Client: A loop proline, set between a glycine and a valine, stands out in this site on a baseplate protein J-like domain-containing protein from Thalassospira.

The target sequence, possibly a single domain, is: MGESLGGPYSAVPDWPGRDASDIGHARITAFLVLDIQQSREKAEYVRNRIISQVATADPVLPEDDIVMNAYSVSIGPVTSVIEPTIDDTGEAPVAVHTADLLAAVERRIADIGTVWSGR

The starting nanobody is: EVQLLESGGGEVQPGGSLRLSCAASGFTFSDYVMSWYRQAPGKQREWVSTIFQGGKTMYAESVKGRFTISRDNAKNTLYLQMSSLRAEDTAVYYCAKIDDDDPRLGKVSRSWGQGTLVTVKP

In silico complex, binder last:
């Protein structure tokens, strides 16, 4: 995993409640840094998948994983799983709280939106 | 046995406010994601708002800025504070417990209350 980056234009992912020693938060950080980066579209896609999981009133339709270059993400309304897309990396899947993933992607959208909305 | 009991519905004028409550029992309330849904006559049930275990919230666009979801884990109670009510908010409002299913299989299920009617007079 590369260096953390700070500020509104940065891929550095500090969201409310992030704990650098939490394994789930570390995996979310890696996902933000390596896959989401500065893409509002990717961050919004993840948020919209979370909305889909919490908004469904009827039987859940099967949903494919979100597959990106470094990681693949299975979204649930309570728990999400982030695992390496390439299965020979040696990294294990990590279960994360969906609320933490949501907080992280929403912070990224807000940071990008604050800067980019002036364009 | 999971039980969810909504209350606080009633008739209100446009622009008015109501607070809905959902009393929960039969599970460890603080461990679960909780939501409000509503169903207007002749329409499909629609999502209103969700509150996660840690207090993070999400809202449907149609209610954002007017409704506030909250939870009191000590009282096992979910709330929906509704303000600036409009005729289109008329519906039966349902409390829902979102069960923790395996996300890799795409399985999500909900436990529902019986609903409480909110009527906003034209």
């Amino acid at each position: 995993m590369g260096e953390s980056l700070g500020g509104p234009y940065s891929a550095v992912p500090d969201w409310p409640g992030r704990d650098a020693s939490d394994i789930g938060h570390a995996r979310i950080t890696a996902f933000l840094v390596l896959d989401i980066q500065q893409s509002r579209e990717k961050a919004e896609y993840v948020r919209n998948r979370i909305i889909s999981q919490v908004a469904t009133a009827d039987p859940v339709l099967p949903e494919d994983d979100i597959v990106m270059n470094a990681y693949s993400v299975s979204i649930g309304p309570v728990t999400s799983v982030i695992e390496p897309t390439i299965d020979d990396t040696g990294e294990a899947p990590v279960a994360v709280h969906t609320a933490d993933l949501l907080a992280a992607v929403e912070r990224r959208i807000a940071d990008i939106g604050t800067v980019w909305s002036g364009r | 046995e999971v039980q969810l009991l909504e209350s606080g519905g009633g008739e209100v004028q446009p622009g008015g406010s109501l607070r809905l409550s959902c009393a929960a029992s039969g599970f460890t309330f603080s461990d679960y994601v909780m939501s409000w849904y509503r169903q207007a006559p002749g329409k499909q049930r629609e999502w209103v708002s969700t509150i996660f275990q840690g207090g993070k919230t999400m809202y449907a666009e149609s209610v954002k800025g007017r409704f506030t979801i909250s939870r009191d884990n000590a009282k096992n109670t979910l709330y929906l504070q509704m303000s600036s009510l409009r005729a289109e908010d008329t519906a039966v409002y349902y409390c829902a417990k979102i069960d923790d299913d395996d996300p890799r299989l795409g399985k999500v299920s909900r436990s529902w209350g019986q609903g409480t009617l909110v009527t906003v007079k034209p």

How do they meet?

Consultant: All structures and binding outcomes here are computed, and none is measured. With each chain numbered sequentially, not by an antibody scheme, the binder's CDR2 and nearby framework cover helical target residues including Ile51, Val54 and Leu102. CDR3 lies along the target stretch from Ser74 to Val81, which holds that proline, Pro77. Each variant is compared with the best design so far, the baseline.

Client: What does F52L+V108Y do, in CDR2 and CDR3?

Consultant: It ranks far lower than the start. Binder Phe52 originally rests against target Val54, Ala99 and Leu102, and binder Val108 against target Pro77. The variant has no reliable placement, and the harm could come from either swap or both.

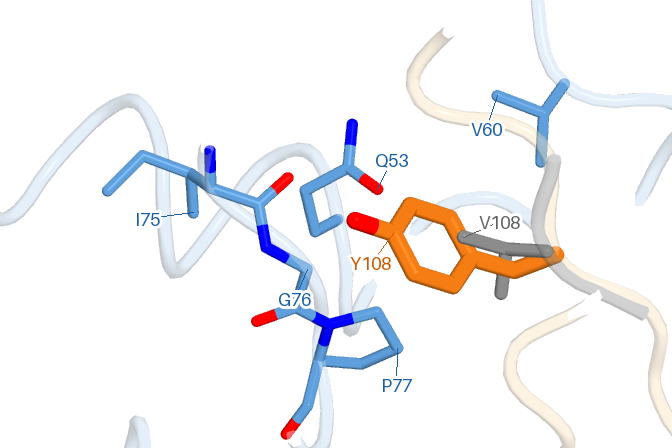
V108Y near target Val60, Ile75 and Pro77, with the old side chain gray, the new one orange and target residues blue. In every panel, a dashed line is a polar contact in that particular model; the description keeps to bonds found in a majority of the models.

Client: And P103S, in CDR3?

Consultant: Predicted binding is much weaker. The binder's proline nestles against target Ser74, Ile75 and Thr79, while serine yields no dependable complex. The ring may supply both a fitted surface and a restraint on the loop's shape.

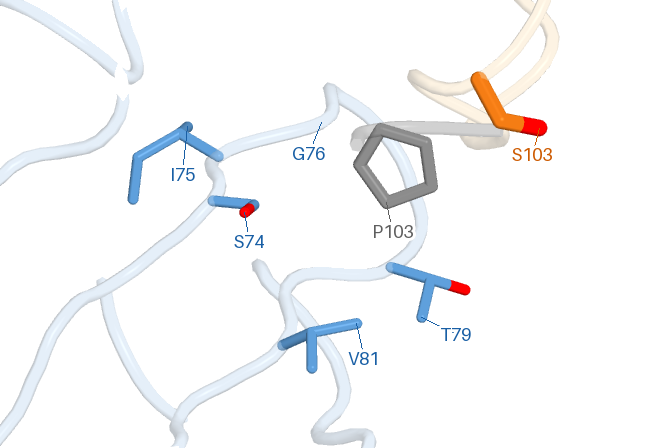
P103S beside target Ser74, Ile75 and Thr79.

Client: How about R104W+K107R, further along that loop?

Consultant: This ranks higher and becomes the baseline. Binder Trp104 keeps arginine's contact with target Val81 and extends to Pro93 and Ala95, nonpolar partners that plausibly suit its broad ring. Binder position 107 has no consistent contact before or after. Elsewhere, binder Asp100 gains a hydrogen bond to target Thr79, while binder Phe52 and Pro103 lose target Val54 and Ser74, respectively. Neither swap can be credited separately.

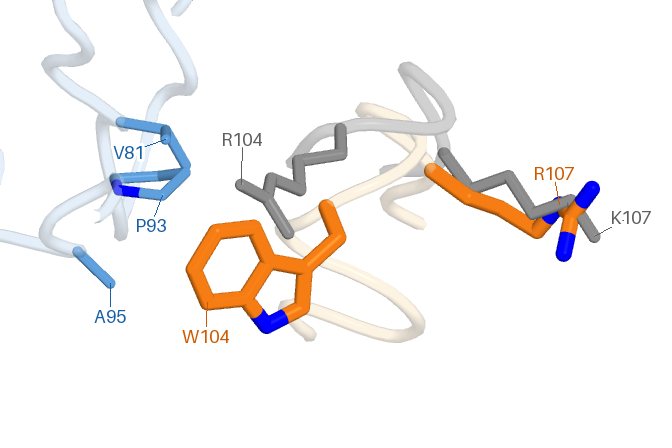
R104W+K107R with target Val81, Pro93 and Ala95.

Client: What happens with Q53W+K56H in CDR2?

Consultant: The predicted effect is strongly negative. In the baseline, binder Gln53 only grazes target Val78, but binder Lys56 lies against target Leu102 and forms a salt bridge with Glu106. No convincing complex emerges. Shorter, mostly neutral histidine may forfeit the bridge, or tryptophan may be too bulky.

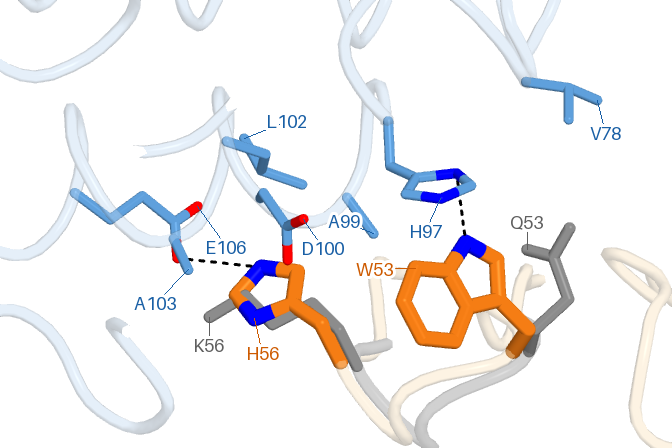
Q53W+K56H near target Val78, Leu102 and Glu106.

Client: And F52V+I98T, spanning CDR2 and CDR3?

Consultant: That ranks far lower. Binder Phe52 covers target Ala99 and Leu102, and binder Ile98 meets target Pro77. Both swaps remove nonpolar surface, which may be why the variant cannot be placed with confidence.

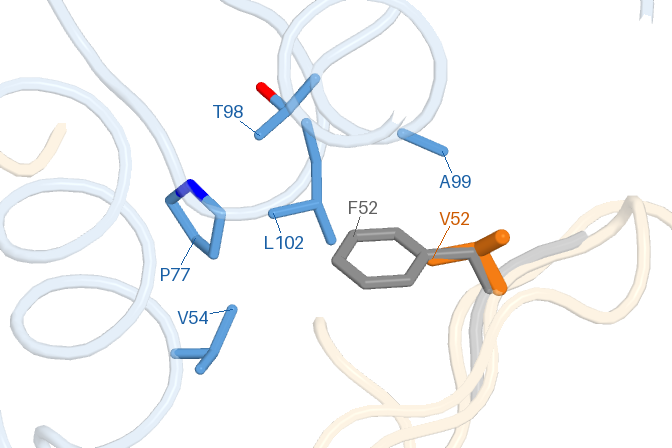
F52V near target Val54, Ala99 and Leu102.

Client: What about D100R+L105E in CDR3?

Consultant: The pair is predicted to be very harmful. Binder Asp100 touches target Val78 and hydrogen-bonds to Thr79, whereas binder Leu105 just brushes target Pro62. The variant's placement is uncertain. Reversing the charge at 100 is a plausible cause, though this pair alone cannot show it.

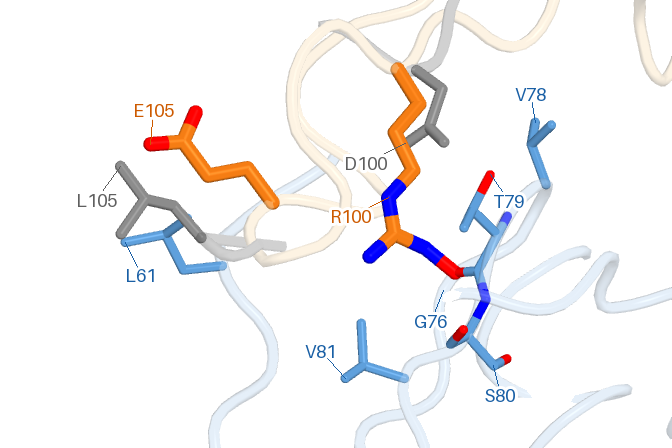
D100R+L105E with target Leu61, Val78 and Thr79.

Client: How does F52M+K56V fare in CDR2?

Consultant: Predicted binding is far weaker, with no trustworthy arrangement of the chains. The binder gives up an aromatic ring against target Ala99 and Leu102, along with the positive charge paired with target Glu106. Either loss could matter.

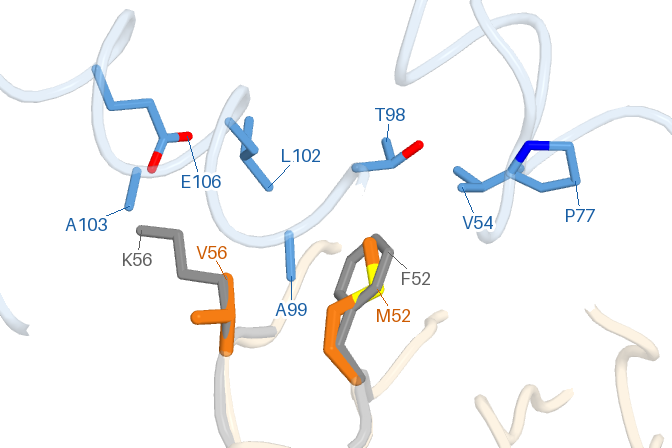
F52M+K56V beside target Ala99, Leu102 and Glu106.

Client: And T50S, also in CDR2?

Consultant: It ranks far lower, leaving no credible complex. Binder Thr50 makes only glancing contact with target Val54 in this baseline, so the contacts do not explain such a large response to losing a methyl group.

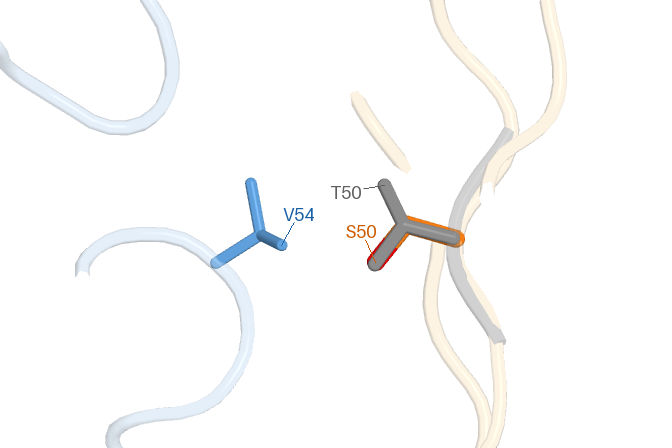
T50S next to target Val54.

Client: What of M58Q+R110Y, in CDR2 and CDR3?

Consultant: Its predicted effect is sharply negative. Binder Met58 sits among target Ile50, Ile51 and Leu102, and binder Arg110 hydrogen-bonds to the target backbone at Gln53 and Thr56. The new contacts cannot be read reliably, but glutamine may be too polar for that patch, and tyrosine is unlikely to reproduce arginine's bonds.

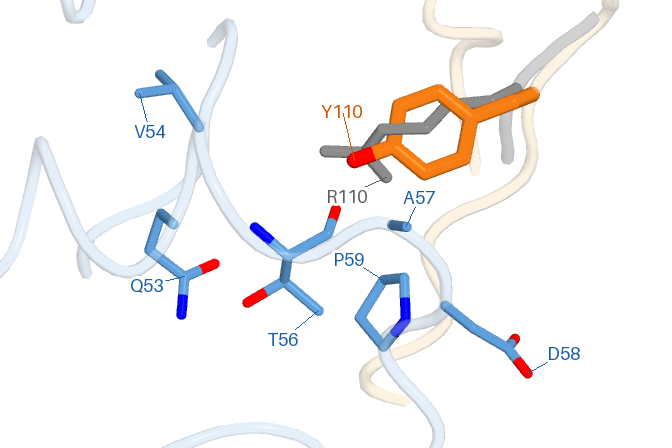
R110Y near target Gln53, Thr56 and Ala57.

Client: What does L105E do by itself?

Consultant: It ranks lower. The binder's faint touch on target Pro62 gives way to no lasting contact, and binder Arg110 loses its bond to the backbone of target Gln53. The drop is smaller than with D100R+L105E, suggesting that D100R adds harm there.

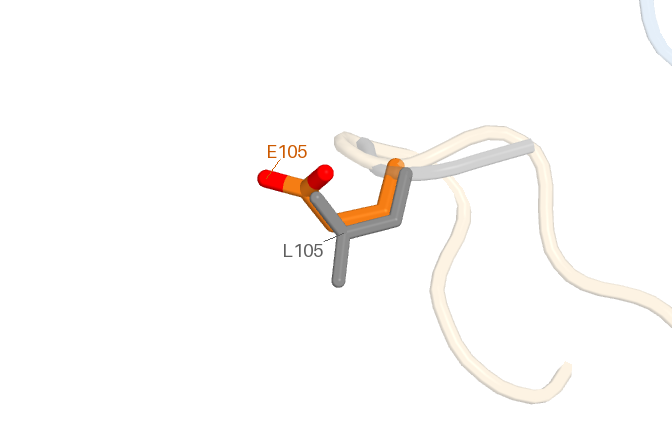
L105E, with no target residue close enough to draw.

Client: And P103S+W104V in CDR3?

Consultant: Predicted binding is much weaker. Baseline Pro103 contacts target Thr79, and its neighbour Trp104 spans target Val81, Pro93 and Ala95. The variant finds no clear seat. P103S alone ranks far below the start, so valine need not be responsible.

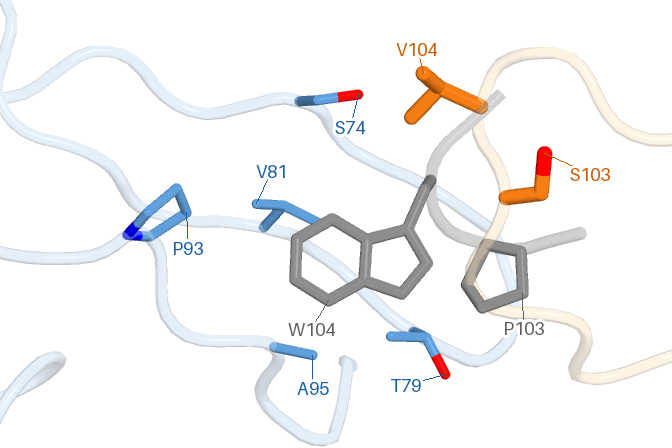
P103S+W104V with target Thr79, Val81, Pro93 and Ala95.

Client: How about I98L, early in CDR3?

Consultant: That swap is predicted to be highly harmful. Binder Ile98 leans on target Pro77, and with leucine the complex is poorly defined. The two side chains match in size and are both nonpolar, so the position of the branch probably matters.

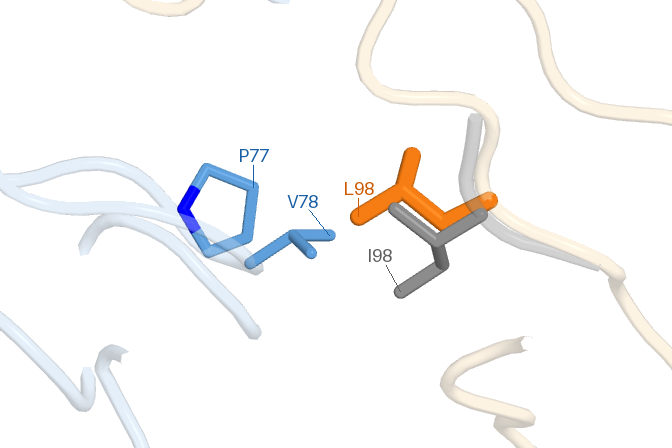
I98L beside target Pro77 and Val78.

Client: What comes of D100E+R110Y, both in CDR3?

Consultant: The variant ranks far lower and lacks a reliable fit. Glutamate keeps the charge of binder Asp100, but its length may spoil the bond to target Thr79. Tyrosine again replaces the binder arginine that grips the target backbone at Gln53 and Thr56. The two effects cannot be separated.

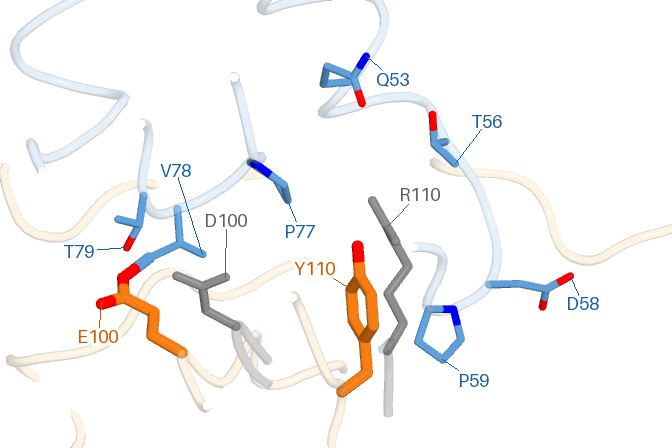
D100E+R110Y near target Gln53, Thr56, Val78 and Thr79.

Client: And M58L in CDR2?

Consultant: Predicted binding is much stronger, making this the baseline. Binder Leu58 retains methionine's contacts with target Ile51 and Leu102 and trades Ile50 for Val54. A branched, less flexible hydrocarbon seems to fit this nonpolar helical surface better.

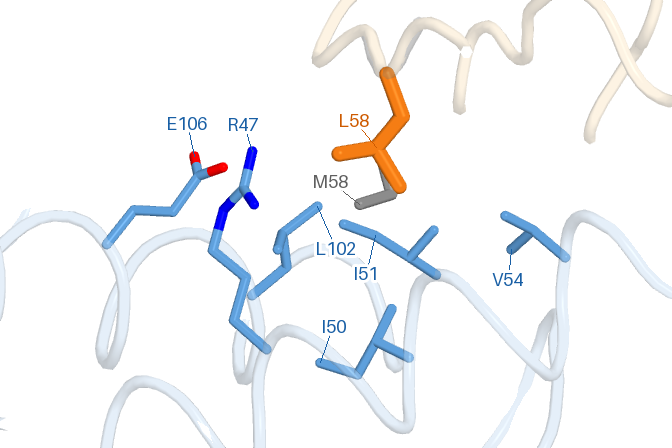
M58L among target Ile50, Ile51, Val54 and Leu102.

Client: What about L58Y+P103Q, in CDR2 and CDR3?

Consultant: It ranks far lower, and the binder docks differently. Its residue 58 leaves target Ile51, Val54 and Leu102 for target Ala11, Val12, Pro13 and Val33. Binder Gln103 has no stable contact, where proline meets target Thr79. Tyrosine's bulk, the missing proline or both may disfavor the original arrangement.

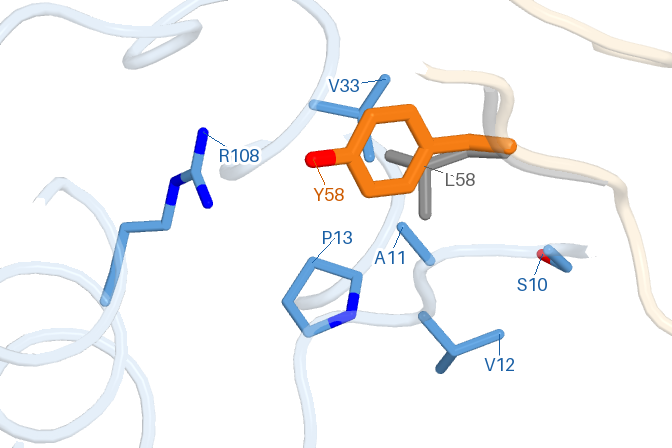
L58Y with target Ala11, Val12, Pro13 and Val33.

Client: How does V33S+W104R do, in CDR1 and CDR3?

Consultant: The pair is predicted to be helpful and carries forward as the baseline. Binder Ser33 only skims target Val78, which valine rests against. The restored binder Arg104 gives up target Pro93 and Ala95, keeps Val81 and forms a salt bridge with Glu83.

Nearby, binder Asp100 releases target Val78 and Thr79, while binder Asp101 gains contact with target Pro77 and a hydrogen bond to the Val78 backbone. Binder Thr50 also settles against target Val54. The gain may reflect the bridge, the rearrangement or both.

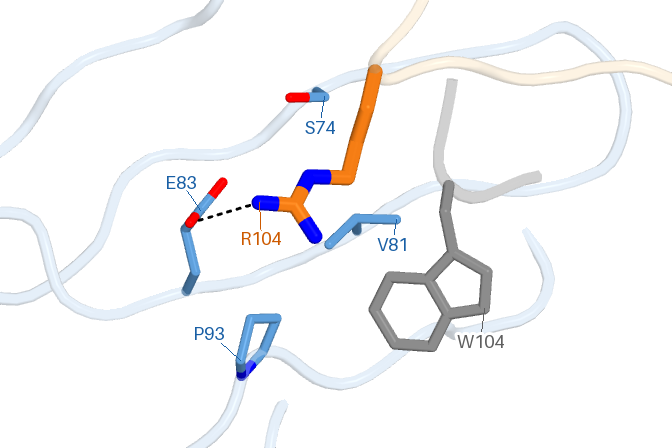
W104R near target Val81, Glu83 and Pro93.

Client: And P103V in CDR3?

Consultant: Predicted binding is far weaker. Binder Pro103 fits against target Ser74, Ile75, Thr79 and Ser80, whereas valine meets Gly76 and Val81. Binder Asp101 loses its hold on target Pro77 and Val78, and new contacts from binder Phe52, Ile98 and Asp100 apparently do not compensate. Together with the serine result, this suggests that proline's shape matters beyond its nonpolar character.

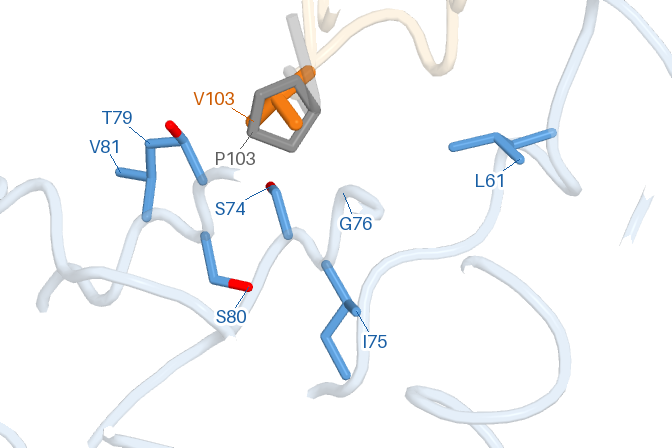
P103V amid target Ser74, Gly76, Thr79 and Val81.

Client: What does F52L+D101W do, in CDR2 and CDR3?

Consultant: The predicted effect is strongly negative, and no well-defined complex results. Binder Phe52 touches target Ala99, while binder Asp101 hydrogen-bonds to the target backbone at Val78 and Thr79 and to the Thr79 side chain. Tryptophan cannot accept those bonds as aspartate does, though F52L may share the blame.

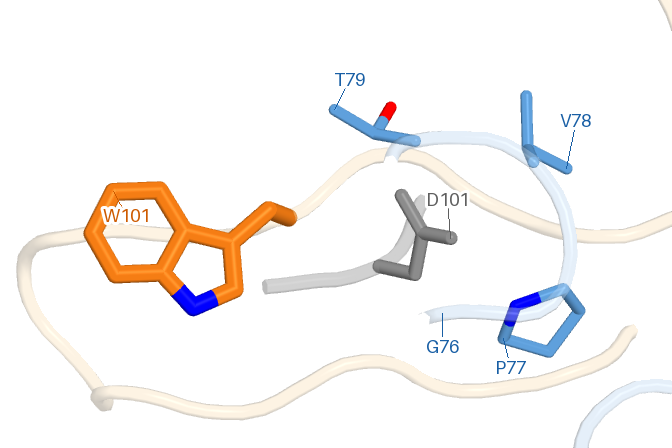
D101W beside target Pro77, Val78 and Thr79.

Client: Which design ranks highest overall?

Consultant: The baseline reached with V33S+W104R, which ranks far higher than the start and has a confidently predicted interface. With binder position 104 back to arginine, its net swaps are V33S+M58L+K107R.

Its sequence is: EVQLLESGGGEVQPGGSLRLSCAASGFTFSDYSMSWYRQAPGKQREWVSTIFQGGKTLYAESVKGRFTISRDNAKNTLYLQMSSLRAEDTAVYYCAKIDDDDPRLGRVSRSWGQGTLVTVKP

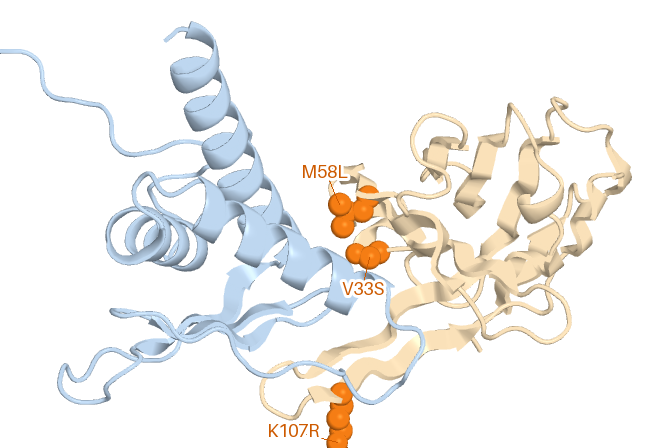
The whole final complex, with the target pale blue, the binder pale orange and the side chains of V33S+M58L+K107R as orange spheres.

Client: So what does this target want from a binder?

Consultant: The predictions favor nonpolar cover over target Ile51, Val54, Ala99 and Leu102, supplied by binder Trp47, Thr50, Phe52 and Leu58. Leucine at 58 is the only gain traced to a single swap. Along target Ser74 to Ser80, they favor exact shapes, with binder Ile98 and Pro103 flanking a hydrogen-bonding Asp101.

The favored design also pairs binder Lys56 with target Glu106 and binder Arg104 with target Glu83, though tryptophan is workable at 104. Binder Tyr37 and Arg110 bond to the backbone of target Thr56, and binder Gly106 and Val108 pair backbone to backbone with target Leu61 and Pro59.

On the binder, the predictions argue against serine at 50, leucine at 98, serine or valine at 103 and, less strongly, glutamate at 105. Replacing Phe52, Lys56, Asp100 or Arg110 also looks risky, although that evidence comes only from paired swaps.